Client: Which surface does this nanobody cover on its target, a SAM-dependent methyltransferase from Betaproteobacteria?

Consultant: A stretch of beta strand, with a neighbouring helix and loops. All structures here are models, and every verdict on binding is a computed prediction, not a measurement.

Client: The target, possibly one domain of the protein, is: MNTLPFSPAAERNQQPILDVLRQVLPAQGAALEIASGTGQHAVWFAAGLPGWTWQPTDFDASALPAIAARAAAAGLTRVLPPLRLDVLAPRWPADGPAFDDAPSRVFDAVYCANMLHIAPWATCAALMRGAARHLAPDGVLITYGPYLEDGVPTSPGNLDFDASLRARDPGWGLRRLADVAQEAQAAGLVLRERHGMPANNLLLVWAREPRAASPLHPSTPPSRSPDTPHAQNPQRPV

The starting binder, numbered sequentially rather than by an antibody scheme, is: QVQLVESGGGLVQPGRSLRLSCAASGYTFRYYWLAWYRQAPGKQRELVASITYRGKTDYADSVKGRFTISRDNGKNTVYLQMNSLKPEDTAVYYCNVDALSYWGQGTQVTVSS

Modelled complex:
Amino acid sequence: MNTLPFSPAAERNQQPILDVLRQVLPAQGAALEIASGTGQHAVWFAAGLPGWTWQPTDFDASALPAIAARAAAAGLTRVLPPLRLDVLAPRWPADGPAFDDAPSRVFDAVYCANMLHIAPWATCAALMRGAARHLAPDGVLITYGPYLEDGVPTSPGNLDFDASLRARDPGWGLRRLADVAQEAQAAGLVLRERHGMPANNLLLVWAREPRAASPLHPSTPPSRSPDTPHAQNPQRPV
Amino acid sequence: QVQLVESGGGLVQPGRSLRLSCAASGYTFRYYWLAWYRQAPGKQRELVASITYRGKTDYADSVKGRFTISRDNGKNTVYLQMNSLKPEDTAVYYCNVDALSYWGQGTQVTVSS
């Protein structure tokens, strides 16, 4: 193997993403990366966040040796050995010890770039539910990529990209932010931050809603009530 | 059903100010990304201002320097202070929580001499 696989997109976006990660993330933590691909992000972010360990993953086992080789070439032991992980599997990872096995692993960040639009829609709900299961109490899920947004124009380039994705697979395509937010809410995650990124992309920060807060329930929200009780109980007398 | 209640709109002359407020039943705004949108007759709804959980603000270019979004977590309210109003600001204004597709009736702002 004389050369490692290369993503021009990862090279272009790694520094703008790192700049936001430094604003959003605490000084120390453990990160789980979903869909690490070439491993370029894992290496760049572990180098740029020296208090962080980075757990790369990909659903495609054939991607893992290159991720490991890239981390080794950079001398970065804080990039852990990559794992095969399919977000649709009931266990994360499905092969070998799962993160939920004792002793359990929790993460201060779950990071996923450029997966939601080039994977079946079901991976959105699966990502949200899996992140909610594995985040530390104050942890965040970070998703990055192109999105469709009500009230914000989509670039012609991203519209063409959306059309090309749908032509390749009818289950692919740019996702509406409102639809992604709905899946996040169903998993108990709320949008805390929306960062506009180059090329009409977004970096989105999701986190658990604390138990004491009134949760959002789009299918069964309370009607206009003058005395709104504690939201942890879904059955609420009127 | 989530209900968002916007208030504070009205008819004002150019150069004047208005302050919009928004509350939601059943929400605790503290933990959410919050935003104001507007929709003029015959136009698409547009994002005007947003504020993050930690208070970082962002604005459309057309309102930068004139509008200020703020949040009061103790009162569970998001505000839009609109200064130096122009006829182009005439629209129905809507608040939004968590980027969801739930909208109140909005509040009409009309800027006319």
């Amino acid at each position: 193997m004389n050369t490692l696989p290369f993503s021009p997109a990862a090279e272009r976006n790694q520094q703008p993403i790192l700049d936001v990660l430094r604003q959003v993330l605490p000084a120390q933590g453990a990160a789980l990366e979903i869909a690490s691909g070439t491993g370029q992000h894992a290496v760049w972010f572990a180098a740029g966040l020296p208090g962080w360990t980075w757990q790369p993953t990909d659903f495609d086992a054939s991607a893992l040796p290159a991720i490991a080789a890239r981390a080794a070439a950079a001398g970065l032991t804080r990039v852990l050995p990559p794992l095969r992980l399919d977000v649709l599997a009931p266990r994360w990872p499905a092969d070998g010890p799962a993160f939920d096995d004792a002793p359990s692993r929790v993460f201060d960040a779950v990071y996923c770039a450029n997966m939601l639009h080039i994977a079946p829609w079901a991976t959105c709900a699966a990502l949200m539910r899996g992140a909610a299961r594995h985040l530390a109490p104050d942890g965040v899920l970070i998703t990055y990529g192109p999105y469709l947004e009500d009230g914000v124009p989509t670039s012609p380039g991203n519209l063409d990209f959306d059309a090309s994705l749908r032509a390749r697979d009818p289950g692919w395509g740019l996702r509406r932010l409102a639809d992604v937010a709905q899946e996040a809410q169903a998993a108990g995650l709320v949008l805390r931050e929306r960062h506009g990124m180059p090329a009409n992309n977004l970096l989105l920060v999701w986190a658990r809603e604390p138990r004491a807060a009134s949760p959002l329930h789009p299918s069964t929200p309370p009607s206009r009530s003058p005395d709104t009780p504690h939201a942890q109980n879904p059955q609420r007398p009127v | 059903q989530v209900q968002l209640v916007e208030s504070g709109g009205g008819l004002v002359q150019p150069g004047r100010s208005l302050r919009l407020s928004c509350a939601a039943s059943g929400y605790t705004f503290r933990y959410y990304w919050l935003a104001w949108y507007r929709q003029a007759p015959g136009k698409q709804r547009e994002l005007v201002a947003s504020i993050t959980y930690r208070g970082k603000t962002d604005y459309a270019d057309s309102v930068k320097g004139r509008f200020t979004i703020s949040r009061d977590n103790g009162k569970n309210t998001v505000y839009l202070q609109m200064n130096s109003l122009k006829p182009e600001d005439t629209a129905v204004y809507y608040c939004n929580v968590d980027a969801l597709s739930y909208w109140g009736q909005g509040t009409q702002v009309t800027v006319s001499s």

The opening round is R54Q in CDR2, where the binder's arginine only grazes target E193. Good or bad for binding?

Consultant: Very bad, by prediction. The variant has no reliable docked arrangement, and so faint an original contact doesn't explain that. The starting design remains the baseline.

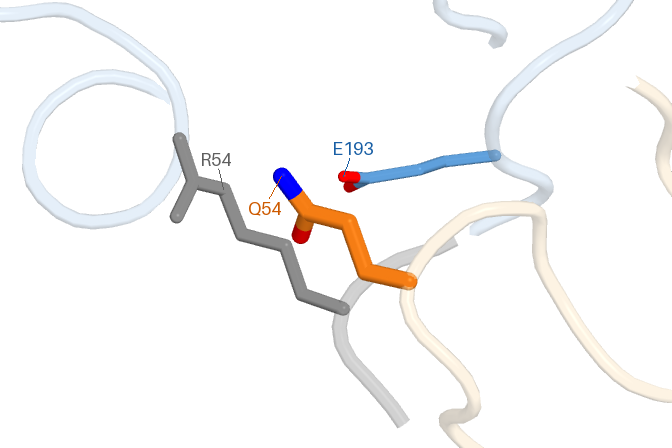
R54Q beside target E193, with the old side chain gray, the new one orange and target residues blue. Only one of the repeated predictions is pictured each time, with dashes for its possible hydrogen bonds; the text goes by what most predictions agree on, which may be fewer bonds.

Client: Next is Y27L+Y31W in CDR1. Y27 rests on target L216, and Y31 on P210 and A213. How does this stack up against the baseline?

Consultant: Ahead in predicted binding, so both substitutions carry forward. The binder shifts: L27 has no lasting contact, W31 lies against P210, and binder D98 gains contact with target L191. A broad indole ring may suit proline, but neither substitution can be credited alone.

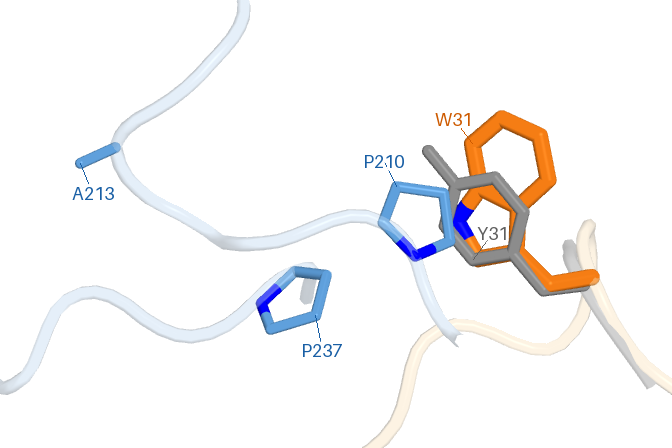
Y31W with target P210, A213 and P237.

Client: Now Y32L in CDR1. The tyrosine touches target V190 and E209, hydrogen-bonding to the latter. Which binds more tightly, variant or baseline?

Consultant: The baseline, in the model, so Y32 stays. Leucine keeps V190 but loses E209, while binder L100 trades target Q182 for Q185. The likely cost is that leucine offers the carboxylate no hydrogen bond.

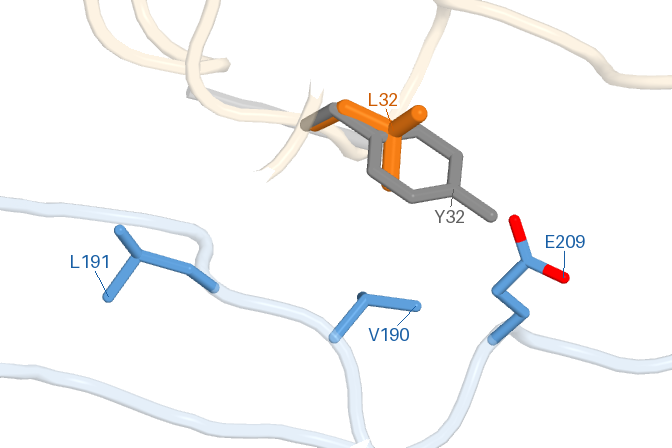
Y32L with target V190, L191 and E209.

Client: In CDR3, D98 sits against target V190 and L191 and hydrogen-bonds to the L191 backbone. Does D98N enhance binding?

Consultant: Yes, it is predicted to, and it joins the baseline. In a shifted pose, asparagine keeps V190 and the backbone bond, though not the packing against L191. A neutral amide is probably easier than a carboxylate to bury beside these nonpolar residues.

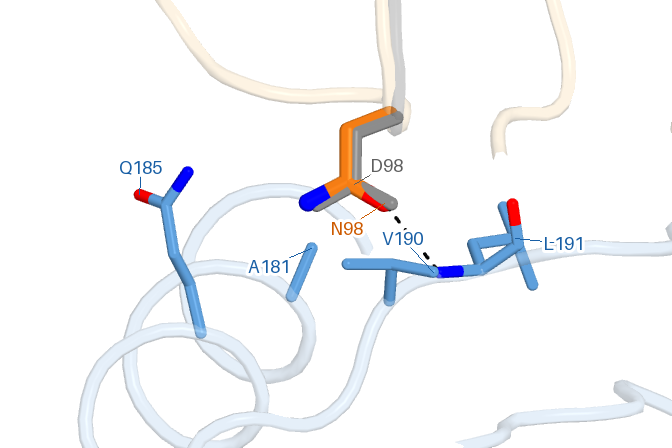
D98N with target A181, Q185, V190 and L191.

Client: Y53 in CDR2 leans on target R192, and their backbones hydrogen-bond. True or false: Y53H would favor binding.

Consultant: True, as modelled, and H53 is kept. The binder moves, but both interactions persist. The smaller ring may fit more comfortably, although the contacts show no clear cause.

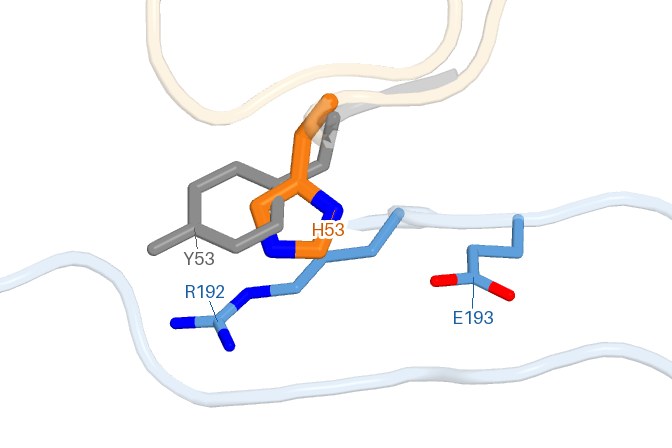
Y53H with target R192 and E193.

Client: Y32 still touches target V190 and hydrogen-bonds to E209. Is Y32R good or bad for binding?

Consultant: Good, the prediction says, making this the baseline. Arginine retains V190 and forms a salt bridge with E209; the pose adjusts, and binder N98 settles against target L191. With the leucine result, this suggests the position needs a nonpolar stem and a tip that can bond to glutamate.

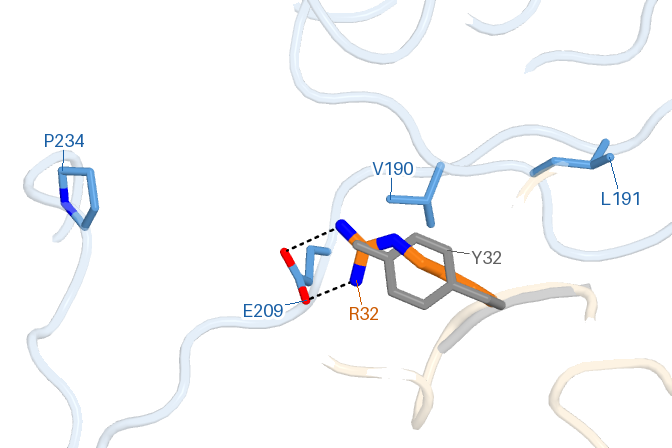
Y32R with target V190, L191, E209 and P234.

Client: In this baseline, binder R54 forms a salt bridge with target E193. Where does R54K stand?

Consultant: Roughly level in predicted binding, so R54 stays. Lysine finds no consistent partner despite its charge, which suggests the bridge adds little.

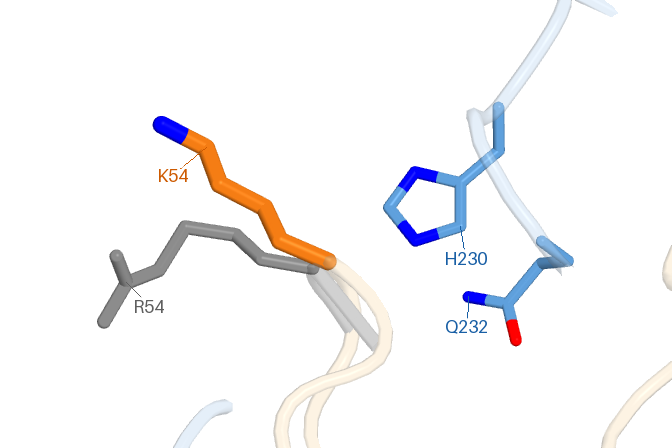
R54K with target H230 and Q232, the old binder laid onto the new pose.

Client: Take H53R+N98D. Binder H53 now touches target R192 and E193; N98 touches V190 and L191 and bonds to the L191 backbone. Does variant or baseline bind more tightly?

Consultant: The baseline, by a wide computed margin, so neither is adopted. The pose shifts and D98 keeps the asparagine's contacts, while R53 lies against R192, bringing positive charges together. Repulsion is plausible, but this round cannot separate the substitutions.

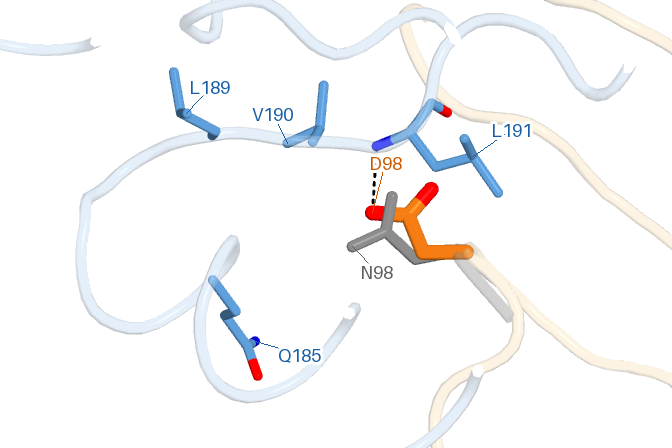
N98D with target Q185, L189, V190 and L191.

Client: Then H53R alone, replacing that same histidine against R192 and E193. Does it enhance binding?

Consultant: No, predicted binding drops sharply, and H53 stays. R53 makes a backbone bond with R192 but again crowds its positive charge. Elsewhere, binder Y37 loses target G151, and binder K56 loses its hydrogen bond to target Q23. This substitution is enough to do the damage, probably through repulsion that tyrosine and histidine avoid.

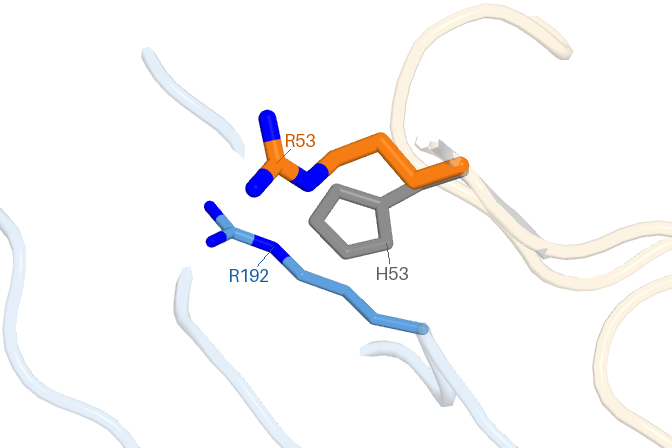
H53R with target R192, the old binder laid onto the new pose.

Client: W33 in CDR1 covers target L191, E193 and R194, with a backbone hydrogen bond to L191. True or false: W33K would favor binding.

Consultant: False; it is expected to disfavor binding strongly, and is dropped. No dependable pose emerges. A thin, charged lysine presumably cannot replace the broad ring lying across this strand.

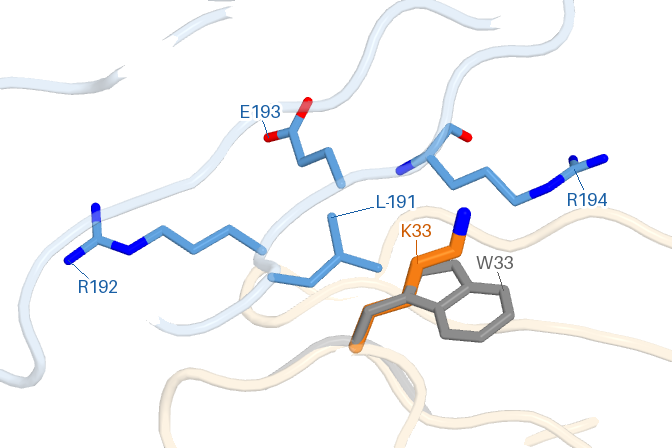
W33K with target L191, R192, E193 and R194, the variant laid onto the earlier design's pose.

Client: Back to binder R54 and its salt bridge with target E193. R54T: good or bad?

Consultant: Neither, by prediction, and the baseline stands. The short threonine holds no stable contact, further evidence that the bridge is dispensable here.

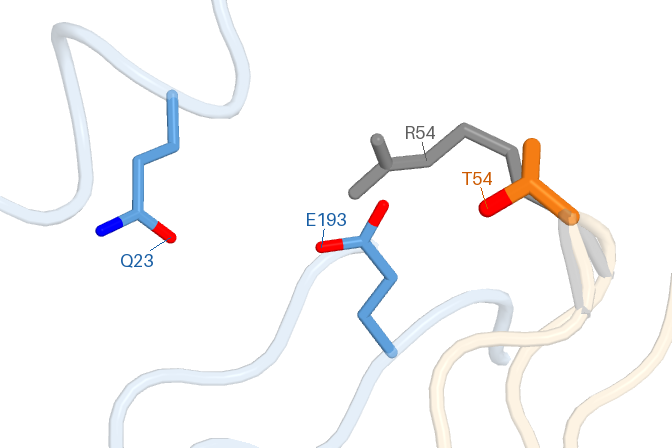
R54T with target Q23 and E193.

Client: Consider W31L+W33Y. Binder W31 rests on target E209 and P210, and W33 spans L191, E193 and R194. How does the pair compare with the baseline?

Consultant: Behind it in modelled binding, so both tryptophans stay. L31 keeps only P210. Y33 preserves the strand contacts and backbone bond and adds R192, but binder N98 loses its bond and packing with L191, and Y37 loses G151. Smaller side chains may seat the binder less well, though either substitution could be responsible.

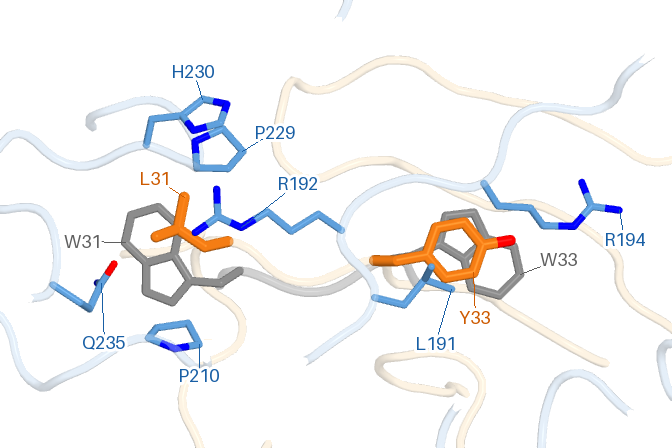
W31L+W33Y with target L191, R192, R194, P210, P229, H230 and Q235.

Client: With R54L, a hydrophobic residue replaces the arginine bridging to target E193. Which binds more tightly?

Consultant: Neither; the predictions look equivalent, and R54 remains. The binder shifts, and leucine merely brushes target D227. This baseline tolerates varied chemistry here, so the R54Q result on the starting design remains unexplained.

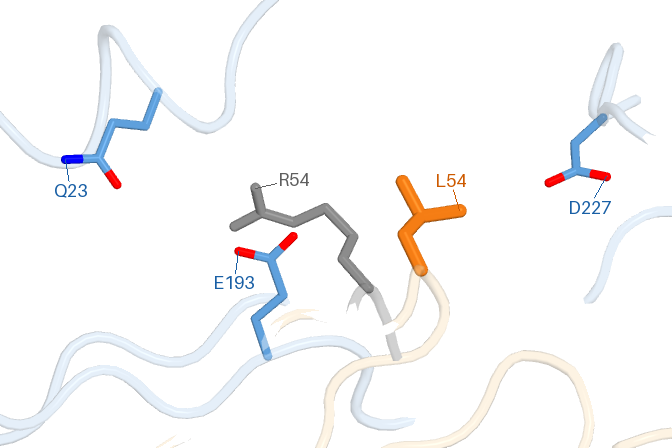
R54L with target Q23, E193 and D227.

Client: Does W31N enhance binding, replacing the ring against target E209 and P210?

Consultant: No, predicted binding is about unchanged, so W31 stays. Asparagine touches only P210, and binder N98 loses its packing on L191. A large ring seems unnecessary here, which points tentatively to W33Y as the problem in the earlier pair.

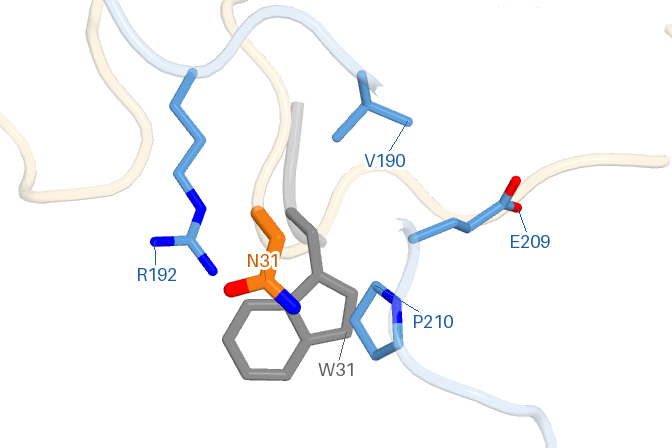
W31N with target V190, R192, E209 and P210.

Client: Which design comes out best overall?

Consultant: The one carrying Y27L+Y31W+Y32R+Y53H+D98N. Its predicted binding is far better than the start's, and its interface is modelled with confidence.

Its sequence is: QVQLVESGGGLVQPGRSLRLSCAASGLTFRWRWLAWYRQAPGKQRELVASITHRGKTDYADSVKGRFTISRDNGKNTVYLQMNSLKPEDTAVYYCNVNALSYWGQGTQVTVSS

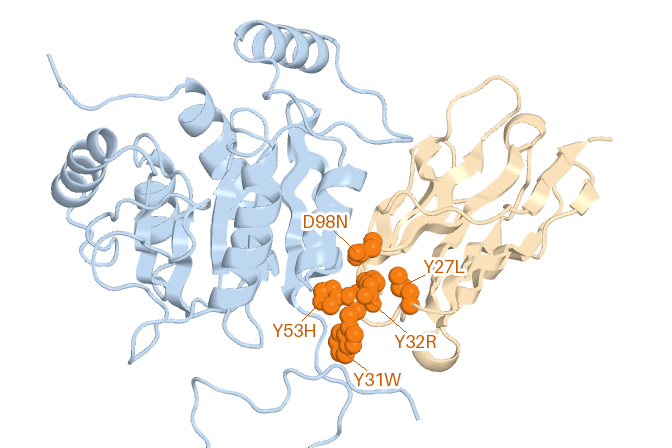
The final complex, target pale blue and binder pale orange, with side chains that differ from the start as orange spheres.

Client: So what does this target want from a binder?

Consultant: The predictions favor a binder seated along the target strand from V190 to R194. On the binder, they favor tryptophan at 33 to cover that strand, arginine at 32 to span V190 and E209, a neutral amide at 98 by the L191 backbone, and histidine at 53 beside R192.

Around that core, binder A99 and L100 meet the target helix at L177, A181 and Q182, while framework Y37, R45 and L47 engage the loop at G151 and V152. Those positions go unvaried, so their preferences are unknown. Binder positions 31 and 54 look tolerant in the improved design.

The predictions argue against arginine at 53, lysine at 33, a purely nonpolar side chain at 32 and, compared with asparagine, aspartate at 98.